Q: The target is a DOPA 4,5-dioxygenase from Chloroflexota, and the starting design is a 75-residue minibinder.

Target: MSQNQTQDTTTRPPLALFADTDGELLEGTPGLSEDFHFHFYFDDGSRELALEVREQLKREATFGFQLPPVRSTPVGPHRFPIWSLWVDRANFAAAALWMMQHHGQHSVLVHPNIDDGYKDHTEHAMWLGKPEALKLEVFRH

Starting design: SAEERRDIRILKRFLNRLYLEEGFAEDAGPEEIFRAFLARAAAGDADAQRALRIYRKLRRIGRIRSVEALHELIF

Predicted starting complex, target first:
């Protein structure tokens, strides 16, 4: 298997992700999130299992999504390596149902992107599996 | 403020596009991301130029204090 998979990004056309939602519509929808992040946590011992789930999602998803590059080291507020799944509101329910069934032993942080990174990662967030501590000080920068 | 929230959303959307398109390494730091950001603006990408003006405005008012914020905005 390739040892240099840092460029593995896969997308399925989003129904309304980013460009289709136009910034003005997002500004005019108080309290509604137009995109959501899932951060799938893993460590060196579980990396292969975690990436198998990522590959399974690519094969099975019937919803629109974007998969940014895997992070092999902790990033932002996350204390673990992660892979991330980005979906718009129209695809959120399907993505959440899929992730509920397939996250296995891994913790998954699920949060909206409303306006306040701190709140989005804390009081607006949900966890699949065991919640993990975050580096919240990053939201001061 | 409502203006700050709108600015953050515009910046985040550009950063998300940048991150998906550039193919960064799995351990790319915020400086590497910022260099790509600057390079796009220098190359005439209008969305990058708008995002950079917003980034600089947010830096001036203290809402963003360092390039480390790029990781927080993306993830």
């Amino acid at each position: 298997m390739s040892q240099n998979q840092t460029q593995d990004t896969t997308t399925r056309p989003p129904l309304a992700l980013f460009a289709d939602t136009d910034g003005e519509l997002l500004e005019g929808t108080p309290g509604l999130s137009e995109d959501f992040h899932f951060h799938f946590y893993f460590d060196d011992g579980s990396r292969e299992l975690a990436l198998e789930v990522r590959e399974q999602l690519k094969r099975e998803a019937t919803f629109g999504f974007q998969l940014p590059p895997v992070r092999s080291t902790p990033v932002g507020p996350h204390r673990f390596p992660i892979w991330s799944l980005w979906v718009d509101r129209a695809n959120f329910a399907a993505a959440a149902l899929w992730m509920m069934q397939h996250h296995g032993q891994h913790s998954v942080l699920v949060h909206p992107n409303i306006d306040d990174g701190y709140k989005d990662h804390t009081e607006h967030a949900m966890w699949l599996g065991k919640p993990e501590a975050l580096k919240l000080e990053v939201f001061r920068h | 403020s409502a203006e700050e929230r709108r600015d953050i959303r515009i910046l985040k959307r550009f950063l998300n596009r940048l991150y998906l398109e550039e193919g960064f390494a799995e351990d790319a730091g915020p400086e590497e991301i910022f260099r790509a950001f600057l390079a796009r603006a220098a190359a005439g990408d209008a969305d990058a130029q708008r995002a950079l003006r917003i980034y600089r405005k947010l830096r001036r008012i203290g809402r963003i204090r360092s390039v480390e914020a790029l990781h927080e905005l993306i993830f």

How does the binder sit?

A: Its first helix runs past target D115, N113, W86 and P69. The following loop places E26 against target R47, while the terminal F75 reaches target H39, H78 and H121. All structures and binding effects here are computed predictions, not experimental measurements.

Q: What does R9D+A25T+E72M do?

A: It is predicted to be strongly deleterious. In helix 1, R9 rests on target L26 and hydrogen-bonds to the target's I114 backbone; the short, acidic aspartate does neither. Loop residue 25 stays peripheral. M72, in helix 4, adds packing on target G76 and P77, but the binder shifts.

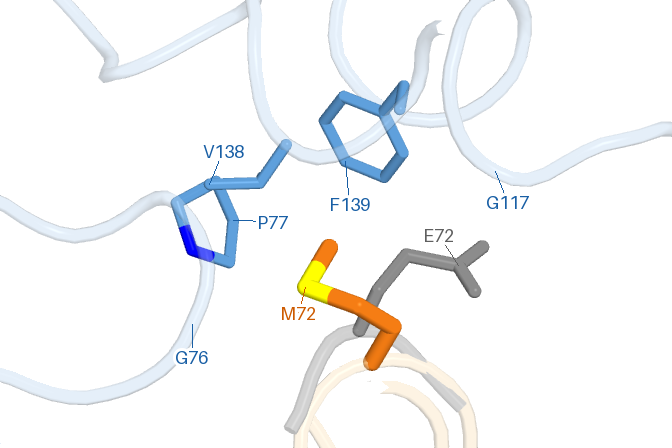
E72M near target G76, P77, V138 and F139, with the old side chain gray, the new one orange and target residues blue. In every panel, a dashed line is a polar contact in that particular model; the text follows the consensus of the predictions, so the two can differ.

Q: And R9V+G23T+F75Q?

A: This variant is predicted to destabilize the complex severely, and has no reliable placement. Valine lacks arginine's reach, threonine restricts a loop glycine bonded to target Q7, and glutamine removes a ring lying against target H39 and I82. Their effects cannot be separated.

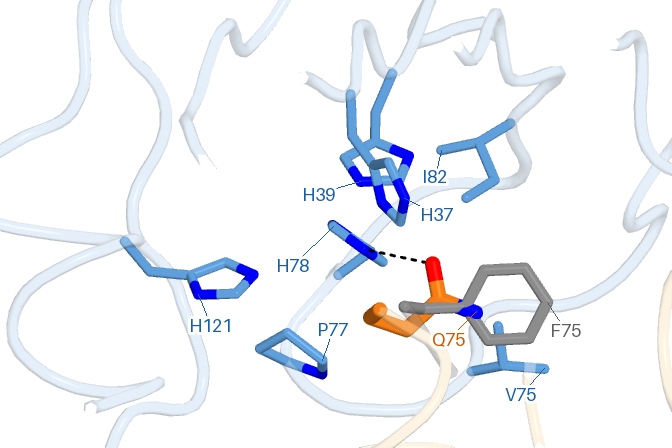
F75Q near target H39, V75, H78 and I82.

Q: How does R9F+R63N+I74V fare?

A: It is predicted to be very harmful, again without a dependable pose. Phenylalanine cannot supply R9's hydrogen bond, and valine shortens the helix 4 side chain touching target W86. Loop residue R63 has no lasting contact to lose.

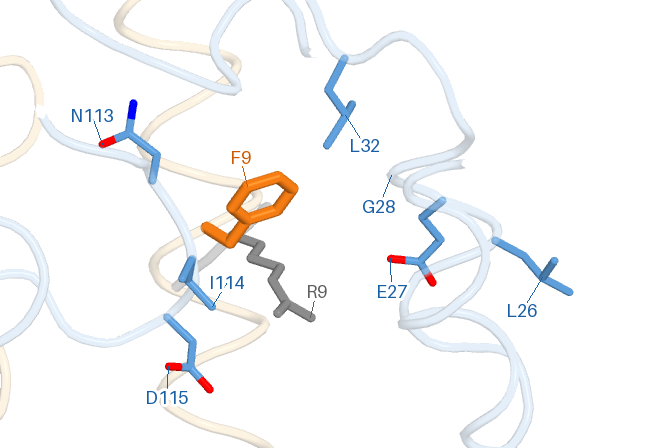
R9F near target L26, I114 and D115.

Q: What about K12E+F24V+R65Q?

A: A strongly deleterious effect is predicted, with the docking left uncertain. K12, in helix 1, donates a hydrogen bond to target N113, a role glutamate is ill suited to. In the loops, F24 only grazes the target and R65 leans on target H141.

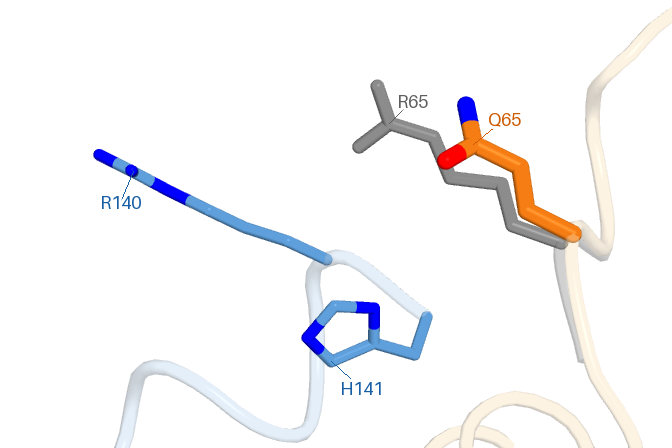
R65Q, overlaid on the earlier pose, near target R140 and H141.

Q: What happens with R13K+N16H+I64L?

A: These replacements are predicted to be beneficial, and the variant becomes the incumbent. In helix 1, K13 gives up arginine's contact with target F18, while H16 packs against target W86 as asparagine does. Loop residue L64 makes no lasting contact. An imidazole may suit the tryptophan better, but the contacts do not clearly explain the gain.

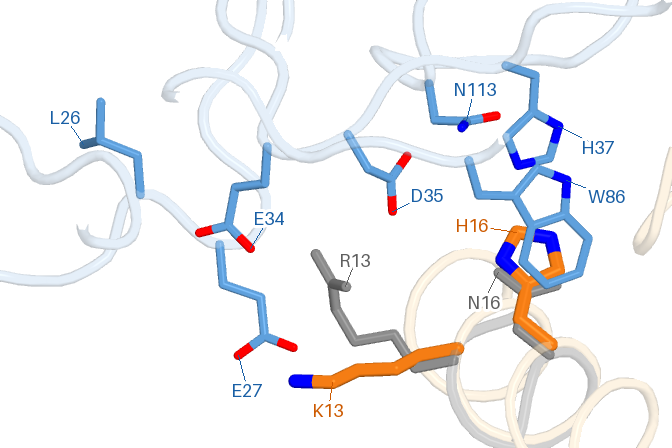
R13K and N16H near target L26, H37 and W86.

Q: And F24L+E26R+R65E?

A: The set is predicted to destabilize the complex greatly. Binder E26 forms a salt bridge with target R47 and backbone hydrogen bonds with target R71 and S72. Arginine instead puts positive charge beside R47, and repulsion plausibly contributes as the binder moves. L24 stays marginal, and E65 touches target H141.

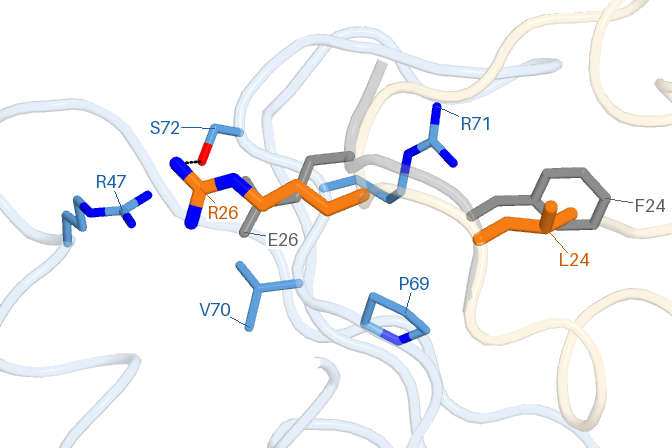
E26R and F24L near target R47, P69 and S72, with the old binder overlaid on the new pose.

Q: What does I33V+A69D+E72N do?

A: It is predicted to be helpful, so all three replacements carry forward. V33 in helix 2 and D69 in helix 4 have no steady partners. The shorter, uncharged N72 keeps target V138 and trades F139 for G76, while binder F75 gains target W86 and loses I82. No single replacement can take the credit.

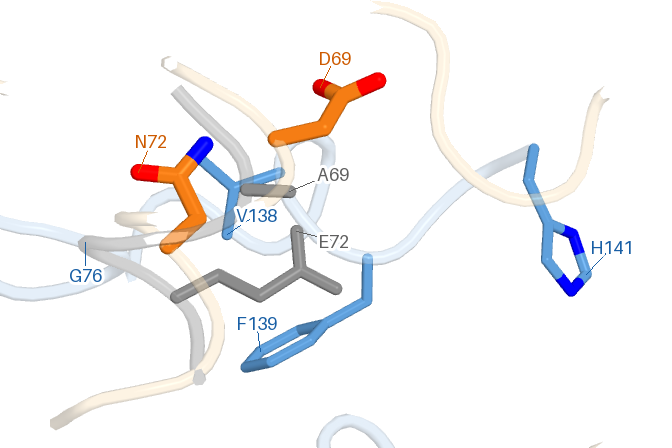
E72N and A69D near target G76, V138 and F139.

Q: How about K12S+K13Y+Y19W?

A: That is predicted to be highly deleterious, and no convincing pose emerges. All three lie in helix 1. Serine may be too short to reach target N113, and tryptophan lacks the hydroxyl Y19 can offer target R71. K13 merely brushes target L25.

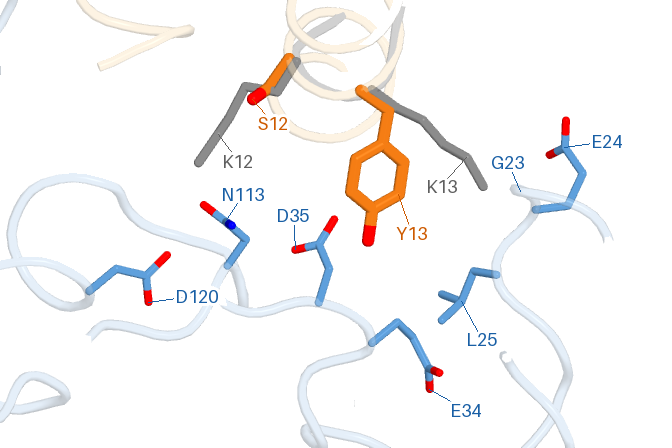
K13Y and K12S, overlaid on the earlier pose, near target L25, N113 and D120.

Q: And F24Y+R63K+I74L?

A: These conservative replacements are predicted to be harmful. L74 packs more fully on target W86, K63's backbone bonds to target H141, and Y24 remains peripheral. However, the binder shifts and E26 loses its backbone bonds to target R71 and S72, which may outweigh those additions.

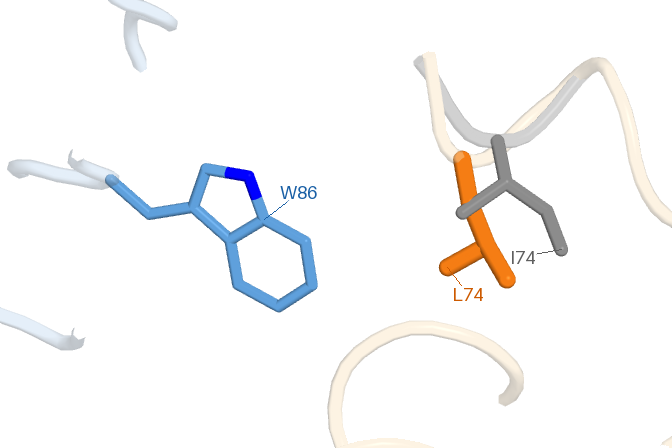
I74L beside target W86.

Q: What comes of H16R+Y19I+E26N?

A: The variant is predicted to destabilize the complex. R16 retains histidine's packing on target H37 and W86, and I19 keeps target P69 but cannot hydrogen-bond to R71. Neutral N26 forfeits the salt bridge with target R47. Binder D27 picks up bonds to target V70 and S72 as the pose moves, apparently without compensating.

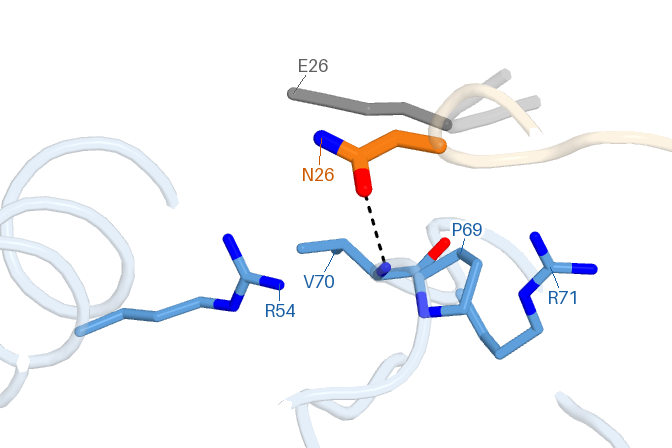
E26N near target P69, V70 and R71, with the old binder overlaid on the new pose.

Q: What about H16I+E26Y+H71V?

A: Severe harm is predicted, and the binder finds no trustworthy position. Tyrosine removes the charge facing target R47. Branched aliphatic side chains also replace the rings of H16, against target H37 and W86, and of helix 4's H71, against target V75.

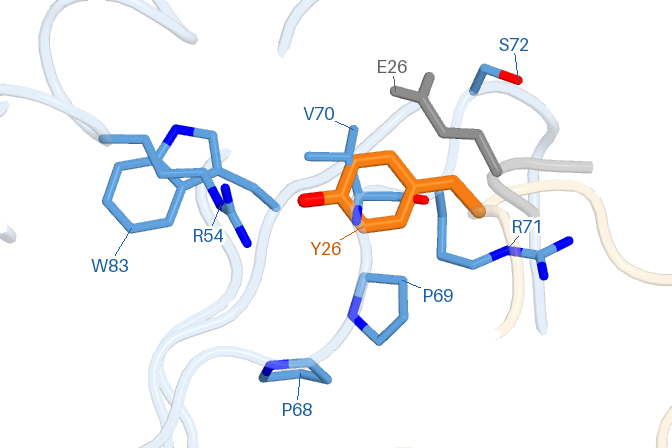
E26Y, overlaid on the earlier pose, near target P69, V70, R71 and S72.

Q: And Y19I+R63T+F75Q?

A: This combination is predicted to be neutral, and the incumbent stays. I19 exchanges target P69 and R71 for W86, and T63 remains free. Q75 sheds much of the ring's packing but keeps backbone bonds to target H39 and H121, while binder K12 swaps target N113 for a salt bridge with D120. Neither original ring seems indispensable here.

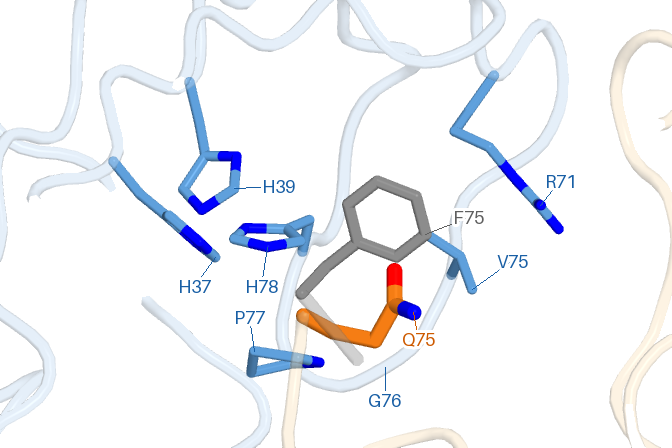
F75Q near target H39, V75 and G76.

Q: How does R9I+E26Y+F75Q compare?

A: It is predicted to be strongly deleterious. I9 packs on target L25 and D115, where arginine by now makes only glancing contact. Y26 bonds to target R54 but abandons R47, and the binder shifts. Q75 again packs less than phenylalanine, but since the previous variant tolerates it, suspicion falls more on positions 9 and 26.

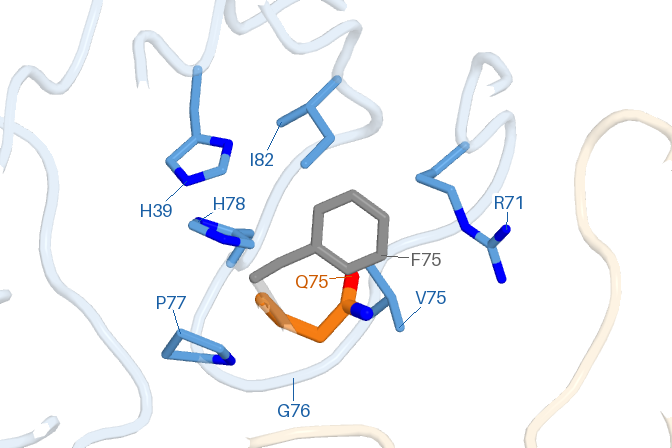
F75Q near target H39, V75 and H78.

Q: What does L38E+S66G+H71Y do?

A: It is predicted to stabilize the complex and becomes the incumbent. Binder Y71 keeps histidine's packing on target V75 and adds a hydrogen bond to target R71, plausibly through its longer reach. E38 in helix 2 and G66 in a loop make no steady contact, though they could influence the accompanying shift, in which binder R65 bonds to the target's R140 backbone.

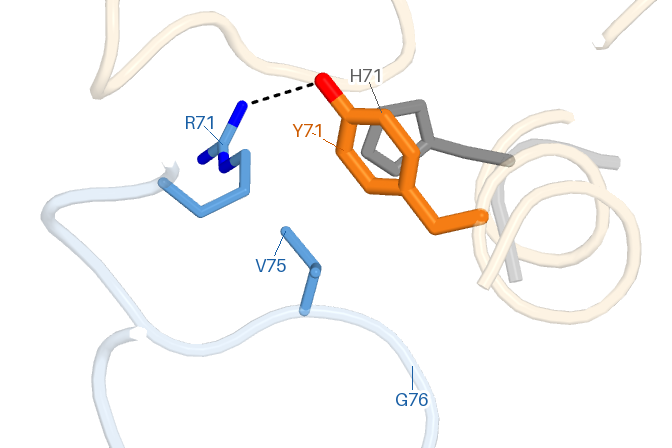
H71Y near target R71, V75 and G76.

Q: And R9K+K12Q+D69I?

A: The prediction is that they are very harmful. K9 gains hydrogen bonds to the backbone of target N113 and I114, but uncharged Q12 loses lysine's bond to N113. Residue 69 only skims target V138 either way, and binder R65 lets go of target R140. These contacts hardly explain so large a drop.

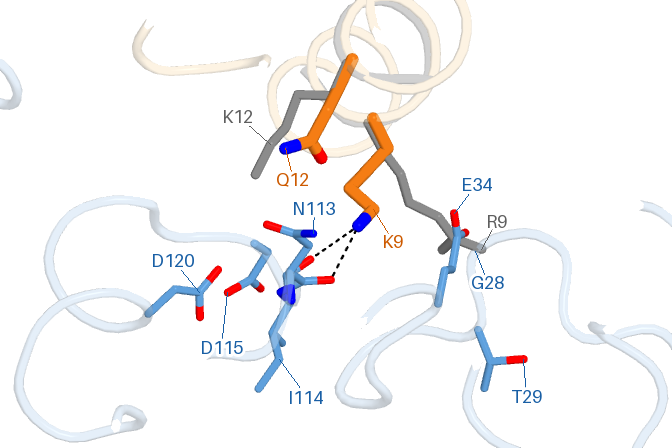
R9K and K12Q near target N113, I114 and D115.

Q: What about R5L+L20V+Y71F?

A: It is predicted to be deleterious. In helix 1, L5 loses arginine's salt bridge with target D115, although V20 adds target P68 and W86 to leucine's contact with Q66. F71 still rests on target V75 but, lacking a hydroxyl, cannot bond to target R71. The pose shifts, and the lost polar contacts probably outweigh the extra packing.

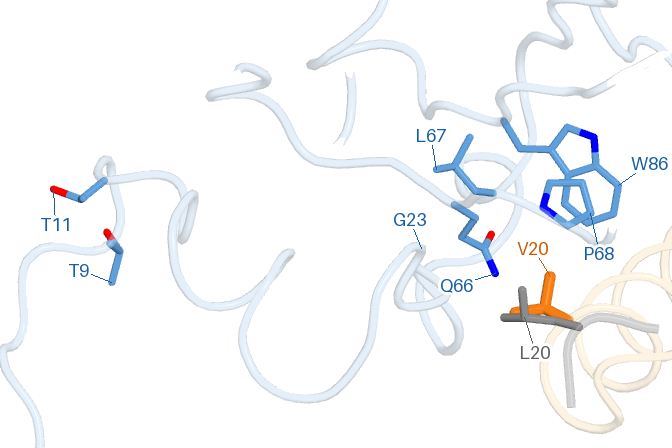
L20V near target Q66, P68 and W86.

Q: Which design is best overall?

A: The one combining R13K+N16H+I64L, I33V+A69D+E72N and L38E+S66G+H71Y. It is predicted to bind far better than the start, with a confidently modelled interface.

Final design: SAEERRDIRILKKFLHRLYLEEGFAEDAGPEEVFRAFEARAAAGDADAQRALRIYRKLRRIGRLRGVEDLYNLIF

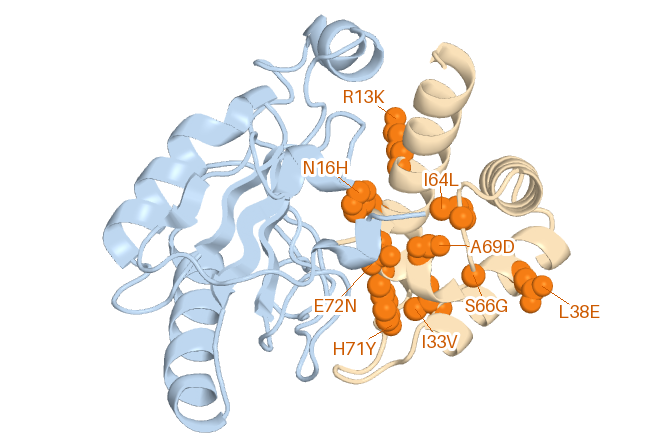
The final complex, with the target pale blue, the binder pale orange and side chains differing from the start as orange spheres.

Q: What does this target want from a binder?

A: The predictions favor an acidic residue at binder position 26, facing target R47, with its backbone held against target R71 and S72. Along helix 1 they favor R5 opposite target D115, K12 reaching N113, and H16 against H37 and W86. They also favor keeping R9, although it has no firm contact in the final design.

Near the C-terminus, the preferred side chains are a tyrosine at 71 for target R71 and V75, a small polar N72 beside target V138, and I74 on target W86. Residue 75 offers its backbone to the target's histidines, and its side chain, like that at 19, appears more negotiable.

The predictions argue against losing or reversing the charge at 26, replacing R9 or K12, and trading polar anchors for extra packing. Because every variant combines replacements, each of these preferences remains an inference.